# Mutating a Minibinder Against a Bacterial DUF2958 Domain

The target is a DUF2958 domain-containing protein from bacteria, with this sequence: MKMMTKELVSAFAKQGDTDGKGEEKTQVLAHFFTGSWDWWATEYDPKDRVFFGLVKGFEVELGSFSLDELEQNSCNVKPFGGVERDLYWQPKSLAEVRRSINGNGR

The starting binder is a 63-residue minibinder: MRKLIQEAIWTLTGAAITIEAYLMEIARRGGGEIRERAERAIETLKRAYLEIKRELRELEALA

Structure prediction before any mutation:
């Protein structure tokens, strides 16, 4: 299972920098998960191999996370707790993702 | 400097995920006192992770 594809690189490049767009307009283009942890990526810098997005683990916050670290911790190499890329992910807004986490109104 | 701090945060996160996964499996298989101690260790892990991440974030803000 690949954590990054050419199609995703193109999608992230098309969205670009999401600063100032607001969470209703910012699309989550990829979802990674393991156990109770989730990463919802909105940006990707191919030079540094770094995502930006929403990270849910012991808390929920926006932050950066590394493609290299996802690959080193992937289900390809770990017997337990391996990170997977959500192969059924349909792009949706960051605001929609937050609502699904919090259970706040519709 | 910011890259170094970011890499430390991600490394911390990967370790926390791995240790939590092993502790949950230990608790599931063990039961009784083993389960209780493993669950307590998970709570300790959460506190330590959040404390260390907070320190790293403060360093990041200064950088």
């Amino acid at each position: 299972m690949k954590m990054m594809t050419k199609e995703l690189v193109s999608a992230f490049a098309k969205q670009g920098d999401t600063d100032g767009k607001g969470e209703e307009k910012t699309q989550v283009l990829a979802h990674f998960f393991t156990g109770s942890w989730d990463w919802w990526a909105t940006e990707y810098d191919p030079k540094d191999r770094v995502f930006f997005g929403l990270v849910k683990g012991f808390e929920v916050e926006l932050g950066s996370f590394s493609l290299d670290e996802l690959e080193q911790n992937s289900c390809n190499v770990k017997p337990f707790g391996g990170v997977e890329r959500d192969l059924y992910w349909q792009p949706k807004s960051l605001a929609e993702v937050r609502r699904s986490i919090n259970g706040n109104g519709r | 400097m910011r890259k170094l701090i970011q890499e430390a945060i991600w490394t911390l996160t990967g370790a926390a995920i791995t240790i939590e996964a092993y502790l949950m499996e230990i608790a599931r298989r063990g039961g009784g006192e083993i389960r209780e101690r493993a669950e307590r260790a998970i709570e300790t892990l959460k506190r330590a992770y959040l404390e260390i991440k907070r320190e790293l974030r403060e360093l990041e803000a200064l950088a």

Structures and outcomes alike are computed: binding effects are predicted by scoring modelled interfaces, and nothing here is measured.

## 1. Ala16→Leu/Leu50→Val

The starting design serves as the first working design. Its Ala16 is on helix 1 and its Leu50 on helix 2. What happens if the first side chain grows and the second shrinks?

The mutant is a poorer predicted binder. In the working design, Ala16 only grazes the target's Phe58, while Leu50 rests against the target's Glu59. The mutant's interface isn't modelled with confidence, so there are no reliable new contacts to compare. The contacts therefore don't explain the result, and nothing separates the two mutations. The working design keeps Ala16 and Leu50.

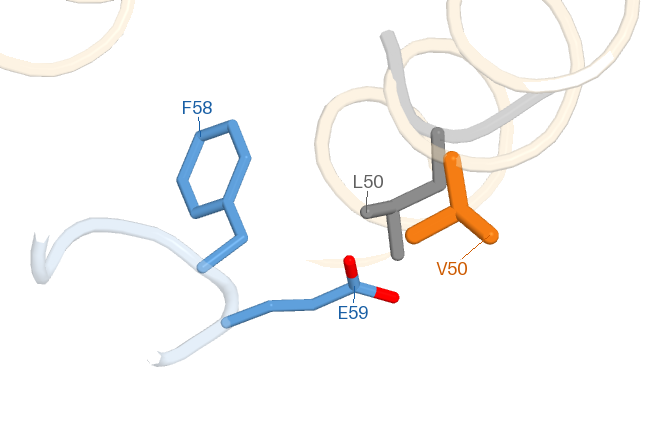
Close-up of Leu50→Val, with the old side chain gray, the new one orange, and the target's Phe58 and Glu59 blue. The close-ups each come from a single predicted structure, whose polar contacts are dashed; some don't hold up in repeat predictions, and the text doesn't count them.

## 2. Thr13→Leu/Glu25→Phe

Both residues are on helix 1, Thr13 near its middle and Glu25 toward its end. Does the interface gain from two larger, greasier side chains?

Predicted binding is about unchanged. Thr13 lies against the target's Trp37, and Leu13 reaches both Trp37 and Trp39. At position 25, Glu and Phe alike rest on the target's Phe80. The extra contact with Trp39 brings no visible gain, perhaps because the original side chains already cover the same main partners. Neither mutation is carried forward.

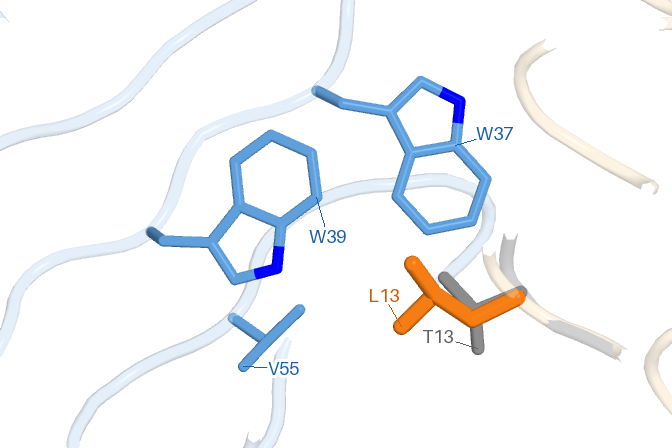
Close-up of Thr13→Leu, with the target's Trp37, Trp39 and Val55.

## 3. Thr18→Ile

Thr18 is on helix 1 and can form hydrogen bonds through its hydroxyl. Ile is larger and purely hydrophobic. Which does the target favor here?

Neither, by this prediction: the mutant scores about level with the working design. Thr18 hydrogen-bonds to the target's Lys78. Ile18 gives that up and makes only slight contact with the target's Asn73 and Lys78. A lost polar contact and a little added hydrophobic surface may roughly cancel out. Thr18 stays.

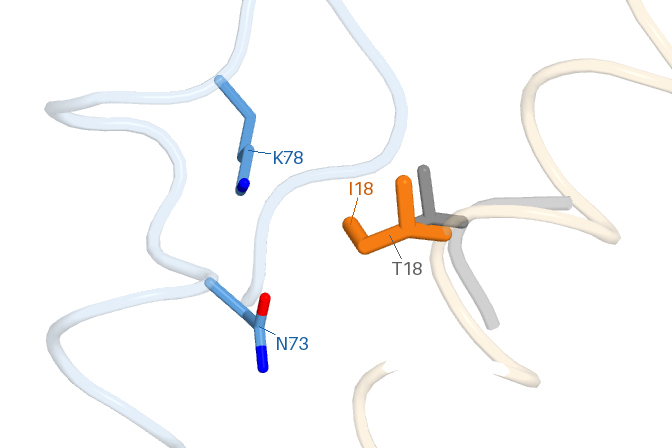
Close-up of Thr18→Ile, with the target's Asn73 and Lys78.

## 4. Trp10→His

Trp10 sits in the first half of helix 1. His is also aromatic, but smaller and more polar. Is an aromatic ring of any kind enough?

The modelled interface deteriorates. Trp10 covers the target's Phe65, Ser66 and Glu69, whereas His10 keeps Ser66 and Glu69 but loses Phe65. Elsewhere, the hydrogen bond between the binder's Thr18 and the target's Lys78 disappears. The likely reason is size and polarity: His offers less hydrophobic surface to a neighbor like Phe65. Trp10 is retained.

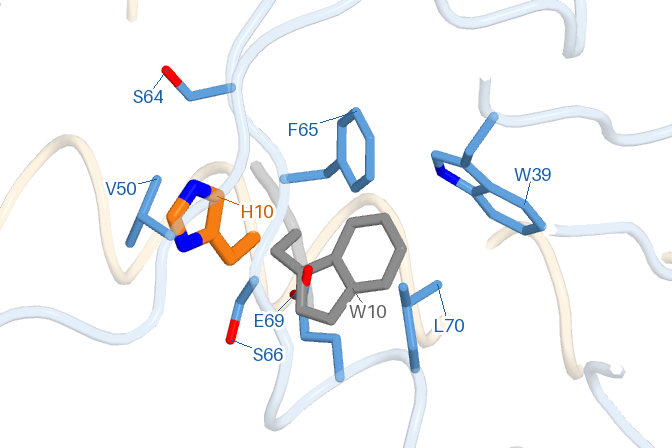
Close-up of Trp10→His, with the target's Trp39, Val50, Ser64, Phe65, Ser66, Glu69 and Leu70.

## 5. Ile17→Ala

Ile17 is on helix 1, facing two of the target's tryptophans. Ala strips its side chain down to a single methyl group. What does that do to the interface?

The mutant is a much better predicted binder. Ile17 lies against Trp37 and Trp39 of the target, and the far smaller Ala17 still touches both. Around it, the binder's Trp10 gains a hydrogen bond to the target's Ser64, Thr11 gains one to Glu69, and Ala16 now meets Trp37. In exchange, Thr18 loses its hydrogen bond to Lys78 and Ala21 its contact with Phe80. A plausible reading is that a small residue here lets neighboring residues engage the target better. Ala17 enters the working design.

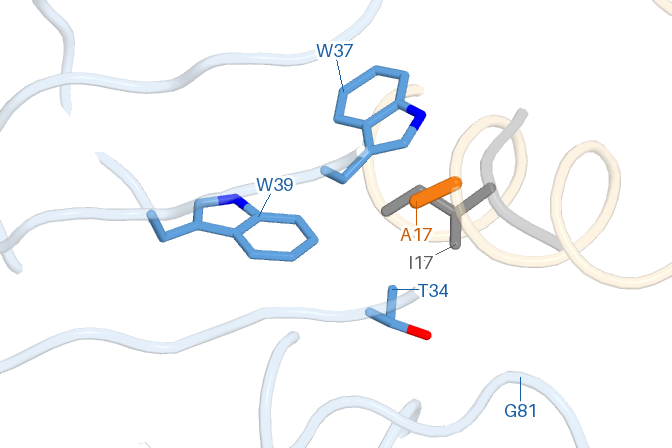
Close-up of Ile17→Ala, with the target's Thr34, Trp37, Trp39 and Gly81.

## 6. Thr18→Ile

The same mutation returns, now next to Ala17 instead of Ile17. Does the changed neighbor alter its effect?

This time predicted binding is improved. In the current working design, Thr18 rests against the target's Lys78 without the earlier hydrogen bond. Ile18 makes fuller contact, with both Asn73 and Lys78. Since there is no longer a hydrogen bond to give up, the added hydrophobic surface may count as a net gain. Ile18 joins Ala17 in the working design.

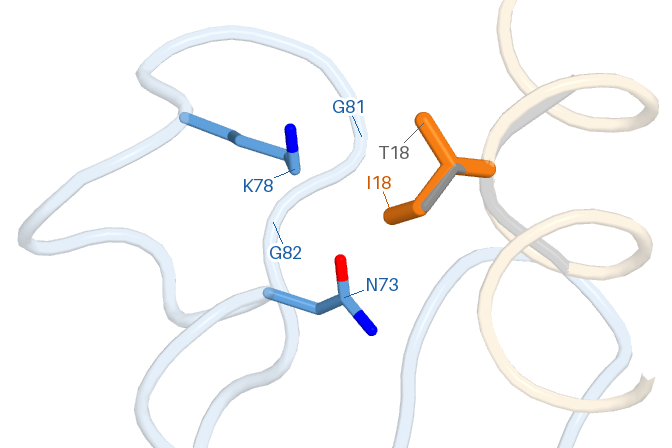
Close-up of Thr18→Ile, with the target's Asn73, Lys78, Gly81 and Gly82.

## 7. Glu25→Pro

Glu25 lies toward the end of helix 1. Pro is a poor fit for most helix positions, because its ring removes a backbone hydrogen-bond donor. Does the interface suffer?

The mutant and the working design are predicted to bind about equally well. Glu25 touches the target's Phe80, and so does Pro25. With that one contact preserved, the interface appears to have little at stake in the swap. Glu25 remains.

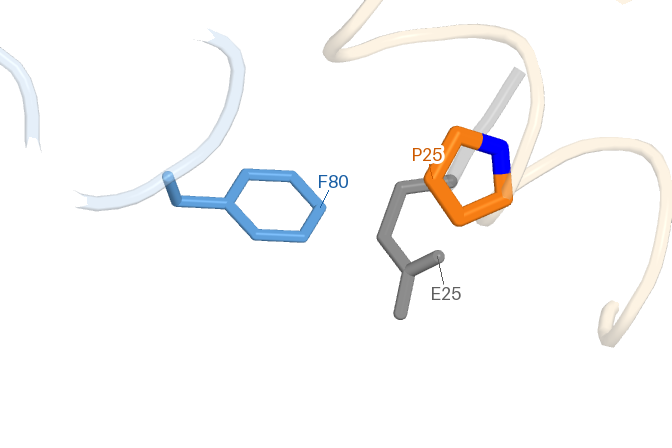
Close-up of Glu25→Pro, with the target's Phe80.

## 8. Lys46→Arg

Lys46 is on helix 2. Arg keeps the positive charge but carries it on a broader, flatter group. Is that an advantage?

It makes no real difference to predicted binding. Both side chains lie against the target's Phe58, and no other contact changes. The two are alike in charge and similar in length, which fits the level result. Lys46 is kept.

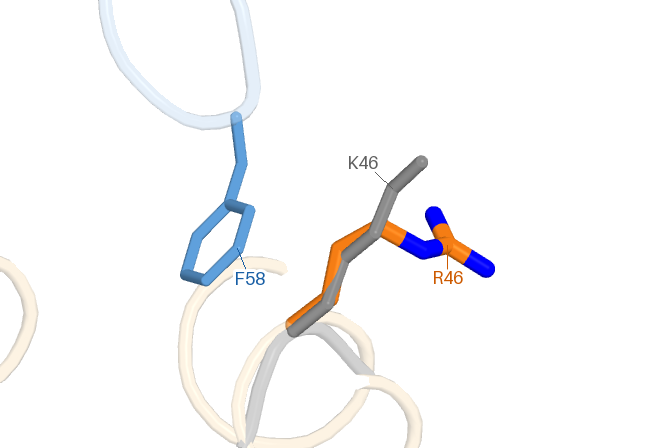
Close-up of Lys46→Arg, with the target's Phe58.

## 9. Ala17→Met

Position 17 is tested again, this time by growing Ala17 into a long, flexible hydrophobic side chain. Can Met make use of the nearby tryptophans?

The mutant is a poorer predicted binder, even though Met17 touches more of the target. Ala17 contacts Trp37 and Trp39; Met17 adds Thr34, Asn73 and Val83. The cost appears elsewhere: Thr11 loses its hydrogen bond to Glu69, Ala16 its contact with Trp37, and Glu20 its hydrogen bond to Ser36. As with Ile at this position, the bulk probably comes at the neighbors' expense. Ala17 stays.

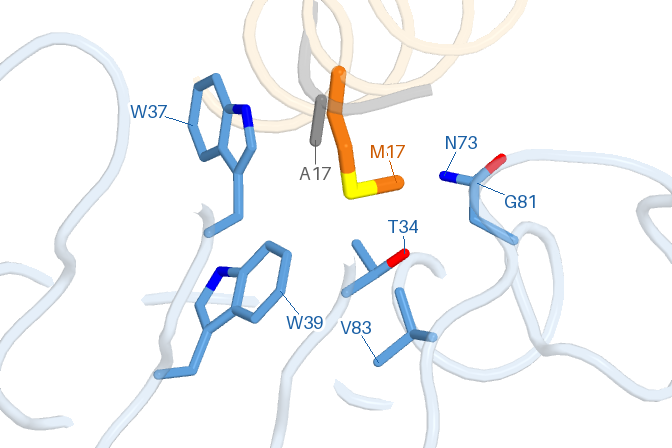
Close-up of Ala17→Met, with the target's Thr34, Trp37, Trp39, Asn73, Gly81 and Val83.

## 10. Tyr49→Leu

Tyr49 is on helix 2, beside two aromatic residues of the target. Can Leu, which is hydrophobic but not aromatic, take its place?

Not without a loss: predicted binding is reduced. Tyr49 and Leu49 both touch the target's Trp37 and Phe58, so the list of partners is identical. What differs is the side chain itself. Leu has no ring to set against those aromatic neighbors, and this may be why the same contacts are worth less. Tyr49 remains in the working design.

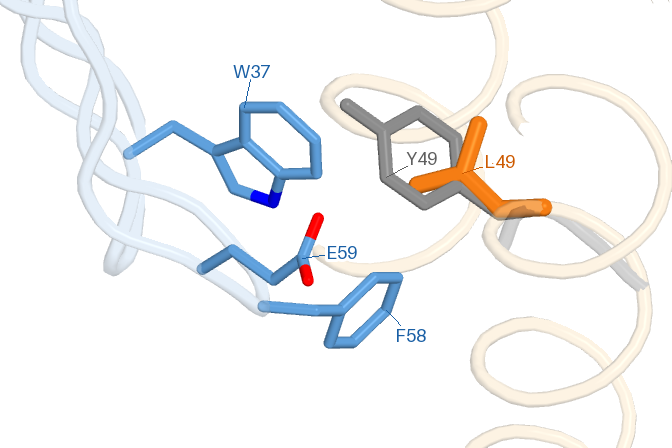
Close-up of Tyr49→Leu, with the target's Trp37, Phe58 and Glu59.

## 11. Glu25→Lys

At position 25, a negative charge becomes a positive one. Does the target care about the sign?

The prediction shows no clear preference, and the mutant scores about the same. Glu25 only lies against the target's Phe80, while Lys25 does so and also hydrogen-bonds to Phe80's backbone. Nearby, Tyr22 gains a hydrogen bond to that backbone too, Ala21 meets Gly81, and Ile18 trades Lys78 for Gly82. These apparent gains don't register in the outcome, and the contacts don't say why. Glu25 is retained.

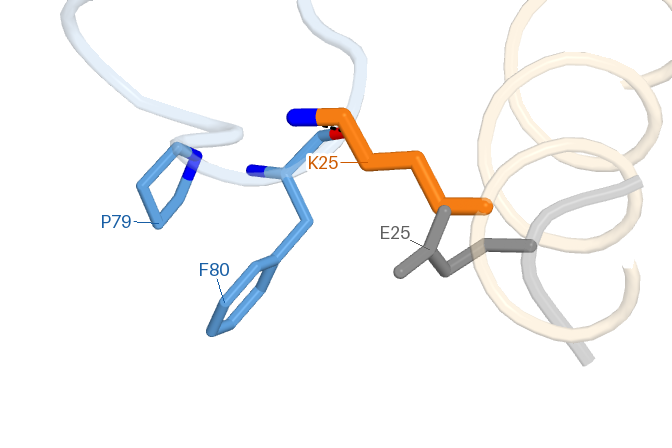
Close-up of Glu25→Lys, with the target's Pro79 and Phe80.

## 12. Ala21→Ser

Ala21 is on helix 1, close to a glycine-containing loop of the target. Ser adds one small polar group. Is it useful there?

Predicted binding is essentially unchanged. Ala21 makes only glancing contact with the target's Phe80 and Gly81. Ser21 touches those two and also Thr34 and Gly35, but just as lightly. Meanwhile, the binder's Ile18 loses its contact with Lys78. A hydroxyl adds little bulk, which may be why no firm new contact forms. Ala21 stays.

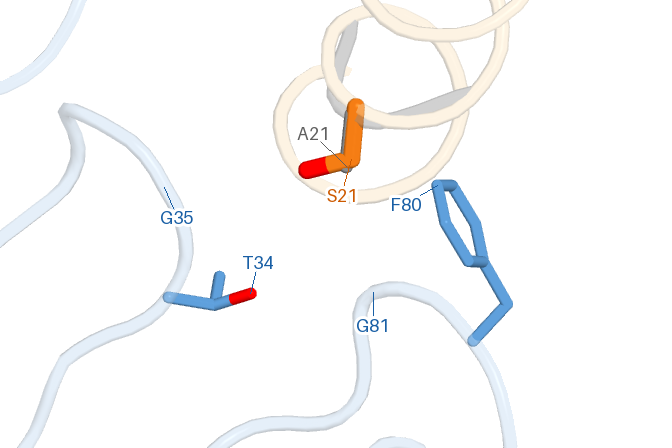
Close-up of Ala21→Ser, with the target's Thr34, Gly35, Phe80 and Gly81.

## 13. Glu20→Gln/Ala21→Val

These neighbors are both on helix 1. One mutation removes a negative charge while keeping a polar side chain, and the other enlarges a small hydrophobic residue. How does the pair fare?

The mutant is a better predicted binder. Glu20 hydrogen-bonds to the target's Ser36 and Trp37 and rests on Phe58; Gln20 gives up Ser36 but keeps the other two. Val21 turns Ala21's light touch into firmer contact with Thr34, Phe80 and Gly81. The added hydrophobic surface at position 21 may help, but the mutations came together and their shares can't be separated. Both Gln20 and Val21 enter the working design.

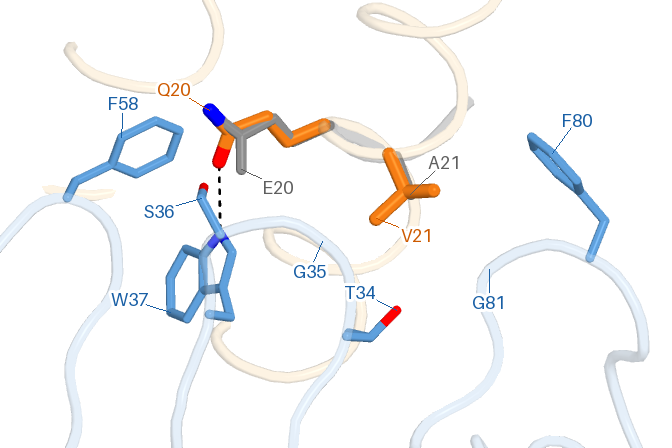
Close-up of Glu20→Gln and Ala21→Val, with the target's Thr34, Gly35, Ser36, Trp37, Phe58, Phe80 and Gly81.

## 14. Thr13→Gln

Thr13 still lies against the target's Trp37. Gln is longer and can also form hydrogen bonds. Does the added reach pay?

There is no meaningful change in predicted binding. Gln13 keeps Trp37 and adds Trp39, both by contact and through a hydrogen bond. Leu at this position, tried earlier alongside another mutation, also reached Trp39 without a gain. The contacts alone don't show why the extra bond counts for so little. Thr13 is kept.

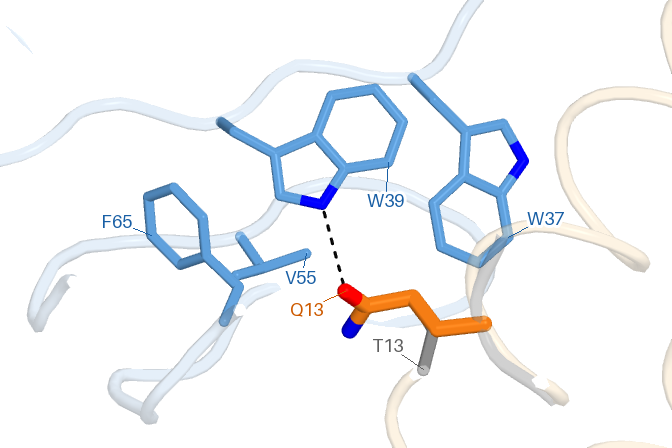
Close-up of Thr13→Gln, with the target's Trp37, Trp39, Val55 and Phe65.

## 15. Leu50→Pro/Lys53→Tyr

Both residues are on helix 2, near two acidic residues of the target. What follows from placing Pro in the helix and swapping a positive charge for an aromatic ring?

The modelled interface deteriorates. Pro50 still touches Glu59, as Leu50 does. Lys53 forms salt bridges with Glu59 and Glu61, while Tyr53 merely rests against Glu61. A new contact between the binder's Thr13 and Trp39 doesn't make up for this. Losing a positive charge opposite two negative ones probably contributes, though the effect of Pro50 can't be isolated. Leu50 and Lys53 both stay.

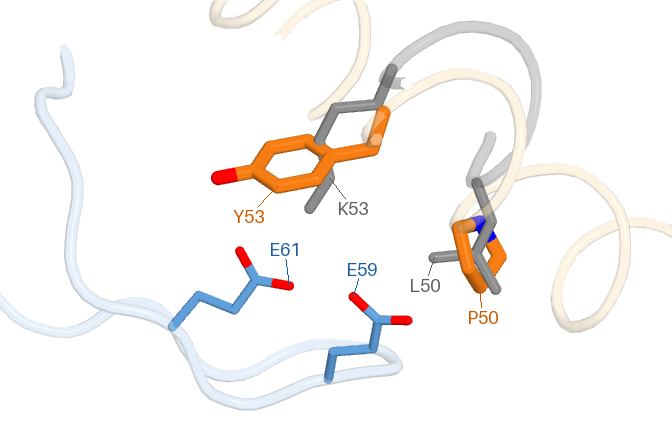
Close-up of Lys53→Tyr and Leu50→Pro, with the target's Glu59 and Glu61.

## 16. Trp10→Leu/Val21→Leu

Trp10 is now more deeply involved than at the start, and Val21 is a recent addition. Would Leu serve at both positions?

The mutant is a far poorer predicted binder. Trp10 touches the target's Val50, Ser64, Phe65, Ser66 and Glu69, and hydrogen-bonds to both the backbone and the side chain of Ser64. Leu10 keeps only Ser64, Phe65 and Ser66, with no hydrogen bond. Leu21 retains Gly81 but loses Thr34 and Phe80, and Ile18 loses Lys78. Leu is smaller than Trp and its side chain can't hydrogen-bond, so position 10 likely accounts for part of the damage; how much is unknown. Trp10 and Val21 remain.

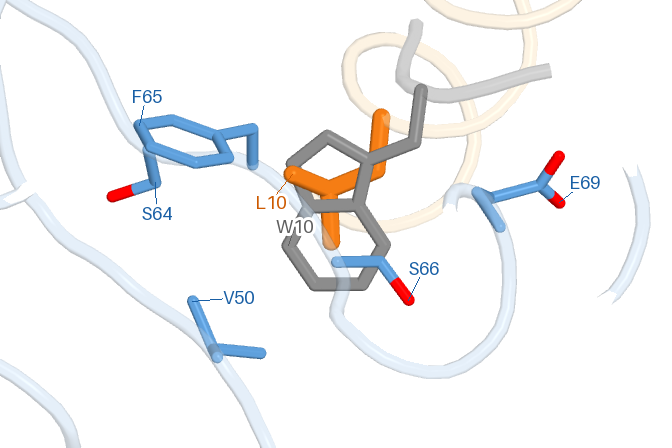
Close-up of Trp10→Leu, with the target's Val50, Ser64, Phe65, Ser66 and Glu69.

## 17. Trp10→Asp/Gln20→Glu

Here two negative charges are added to helix 1, one of them in place of the large aromatic Trp10. Can polar contacts stand in for it?

Predicted binding is greatly reduced. Asp10 hydrogen-bonds to the backbone of the target's Ser66 and touches Glu69, but the rest of Trp10's contacts are gone. Glu20 keeps Trp37 and Phe58 and regains a hydrogen bond to Ser36, and the binder's Gln6 now hydrogen-bonds to the backbone of Ser64. Asp is small and shares its negative charge with neighboring Glu69, which probably makes it a bad match, although the two mutations aren't separated. The working design keeps Trp10 and Gln20.

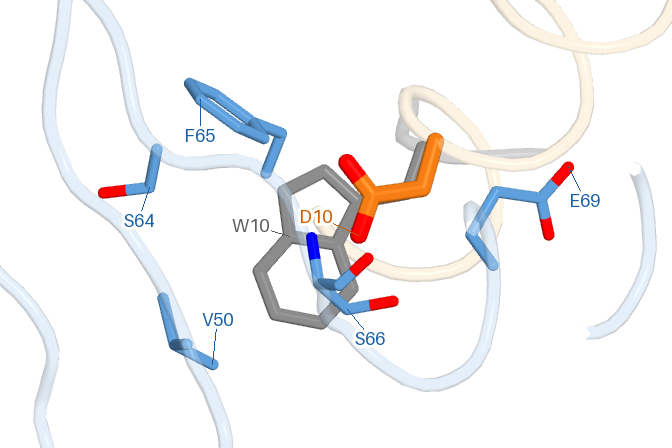
Close-up of Trp10→Asp, with the target's Val50, Ser64, Phe65, Ser66 and Glu69.

## 18. Gln20→Leu/Tyr22→Phe

Each of these helix 1 mutations removes a polar group: the amide of Gln20 and the hydroxyl of Tyr22. Can the interface do without them?

The mutant is a far poorer predicted binder. In the working design, Gln20 hydrogen-bonds to the target's Trp37 and lies on Phe58, while Tyr22 rests against Phe80. The mutant's own interface can't be modelled with confidence, so its contacts are unknown. Leu can't replace the hydrogen bond from Gln20, which may matter, but the contacts don't account for so large a drop or divide it between the two. Gln20 and Tyr22 are retained.

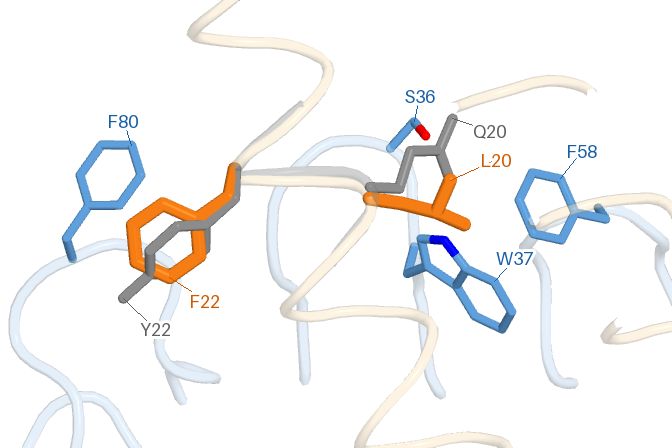
Close-up of Gln20→Leu and Tyr22→Phe, with the variant laid onto the earlier design's pose and the target's Ser36, Trp37, Phe58 and Phe80.

## 19. Lys46→Arg

This swap was first tried before Gln20 and Val21 were in place. Does it behave differently now?

It doesn't: predicted binding is again about the same. Lys46 and Arg46 both lie against the target's Phe58, and nothing else shifts. One positively charged side chain seems to do as well as the other. Lys46 stays.

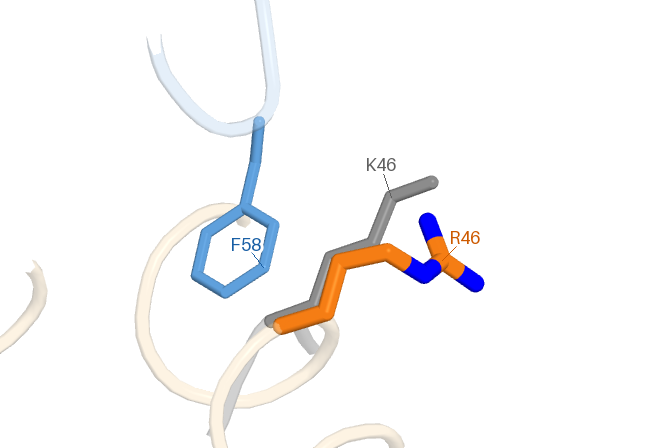
Close-up of Lys46→Arg, with the target's Phe58.

## The final design

The best design overall is the working design that has stood since Gln20 and Val21 were added. It differs from the start by Ile17→Ala, Thr18→Ile, Glu20→Gln and Ala21→Val, and is a far better predicted binder than the starting design: MRKLIQEAIWTLTGAAAIIQVYLMEIARRGGGEIRERAERAIETLKRAYLEIKRELRELEALA

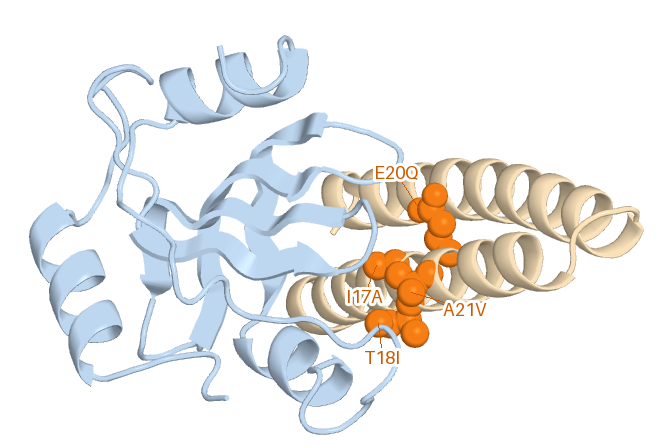
The whole final complex, with the target pale blue, the binder pale orange, and the side chains that differ from the start shown as orange spheres.

## What this target wants from a binder

The predictions favor a large aromatic anchor at position 10. Trp there covers the target's Val50, Phe65 and Glu69 and hydrogen-bonds to Ser64. His alone is poorer, and the mutants carrying Leu or Asp are much poorer, though each of those also had a second mutation.

Position 17, against the target's Trp37 and Trp39, calls for a small side chain. Ala beats both Ile and Met, even though Met touches more residues, so a longer contact list isn't a reliable sign of a better design.

Position 18 suits a hydrophobic residue near Asn73 and Lys78, but only once position 17 is small; before that, Ile and Thr score alike. At positions 20 and 21, the pair Gln and Val is favored over Glu and Ala. Ser at 21 brings nothing, and the mutants with Leu at either position fare badly, always with a partner mutation that may share the blame.

On helix 2, Tyr49 should stay aromatic opposite Trp37 and Phe58. Lys53 faces the acidic Glu59 and Glu61, where a positive charge is the natural match. Replacing it was unfavorable, but only in combination with Pro50. Arg57 also forms a salt bridge with Glu61 and was never varied. Leu50 is best left alone for now, since both mutants that changed it were poorer, again with partners.

Positions 13, 25 and 46 are tolerant. Thr13, Glu25 and Lys46 each accept the replacements tried with little predicted effect, which leaves them free to be chosen for other reasons.

What to avoid, then, is bulk at 17, a small or charged residue at 10, and the loss of the aromatic ring at 49.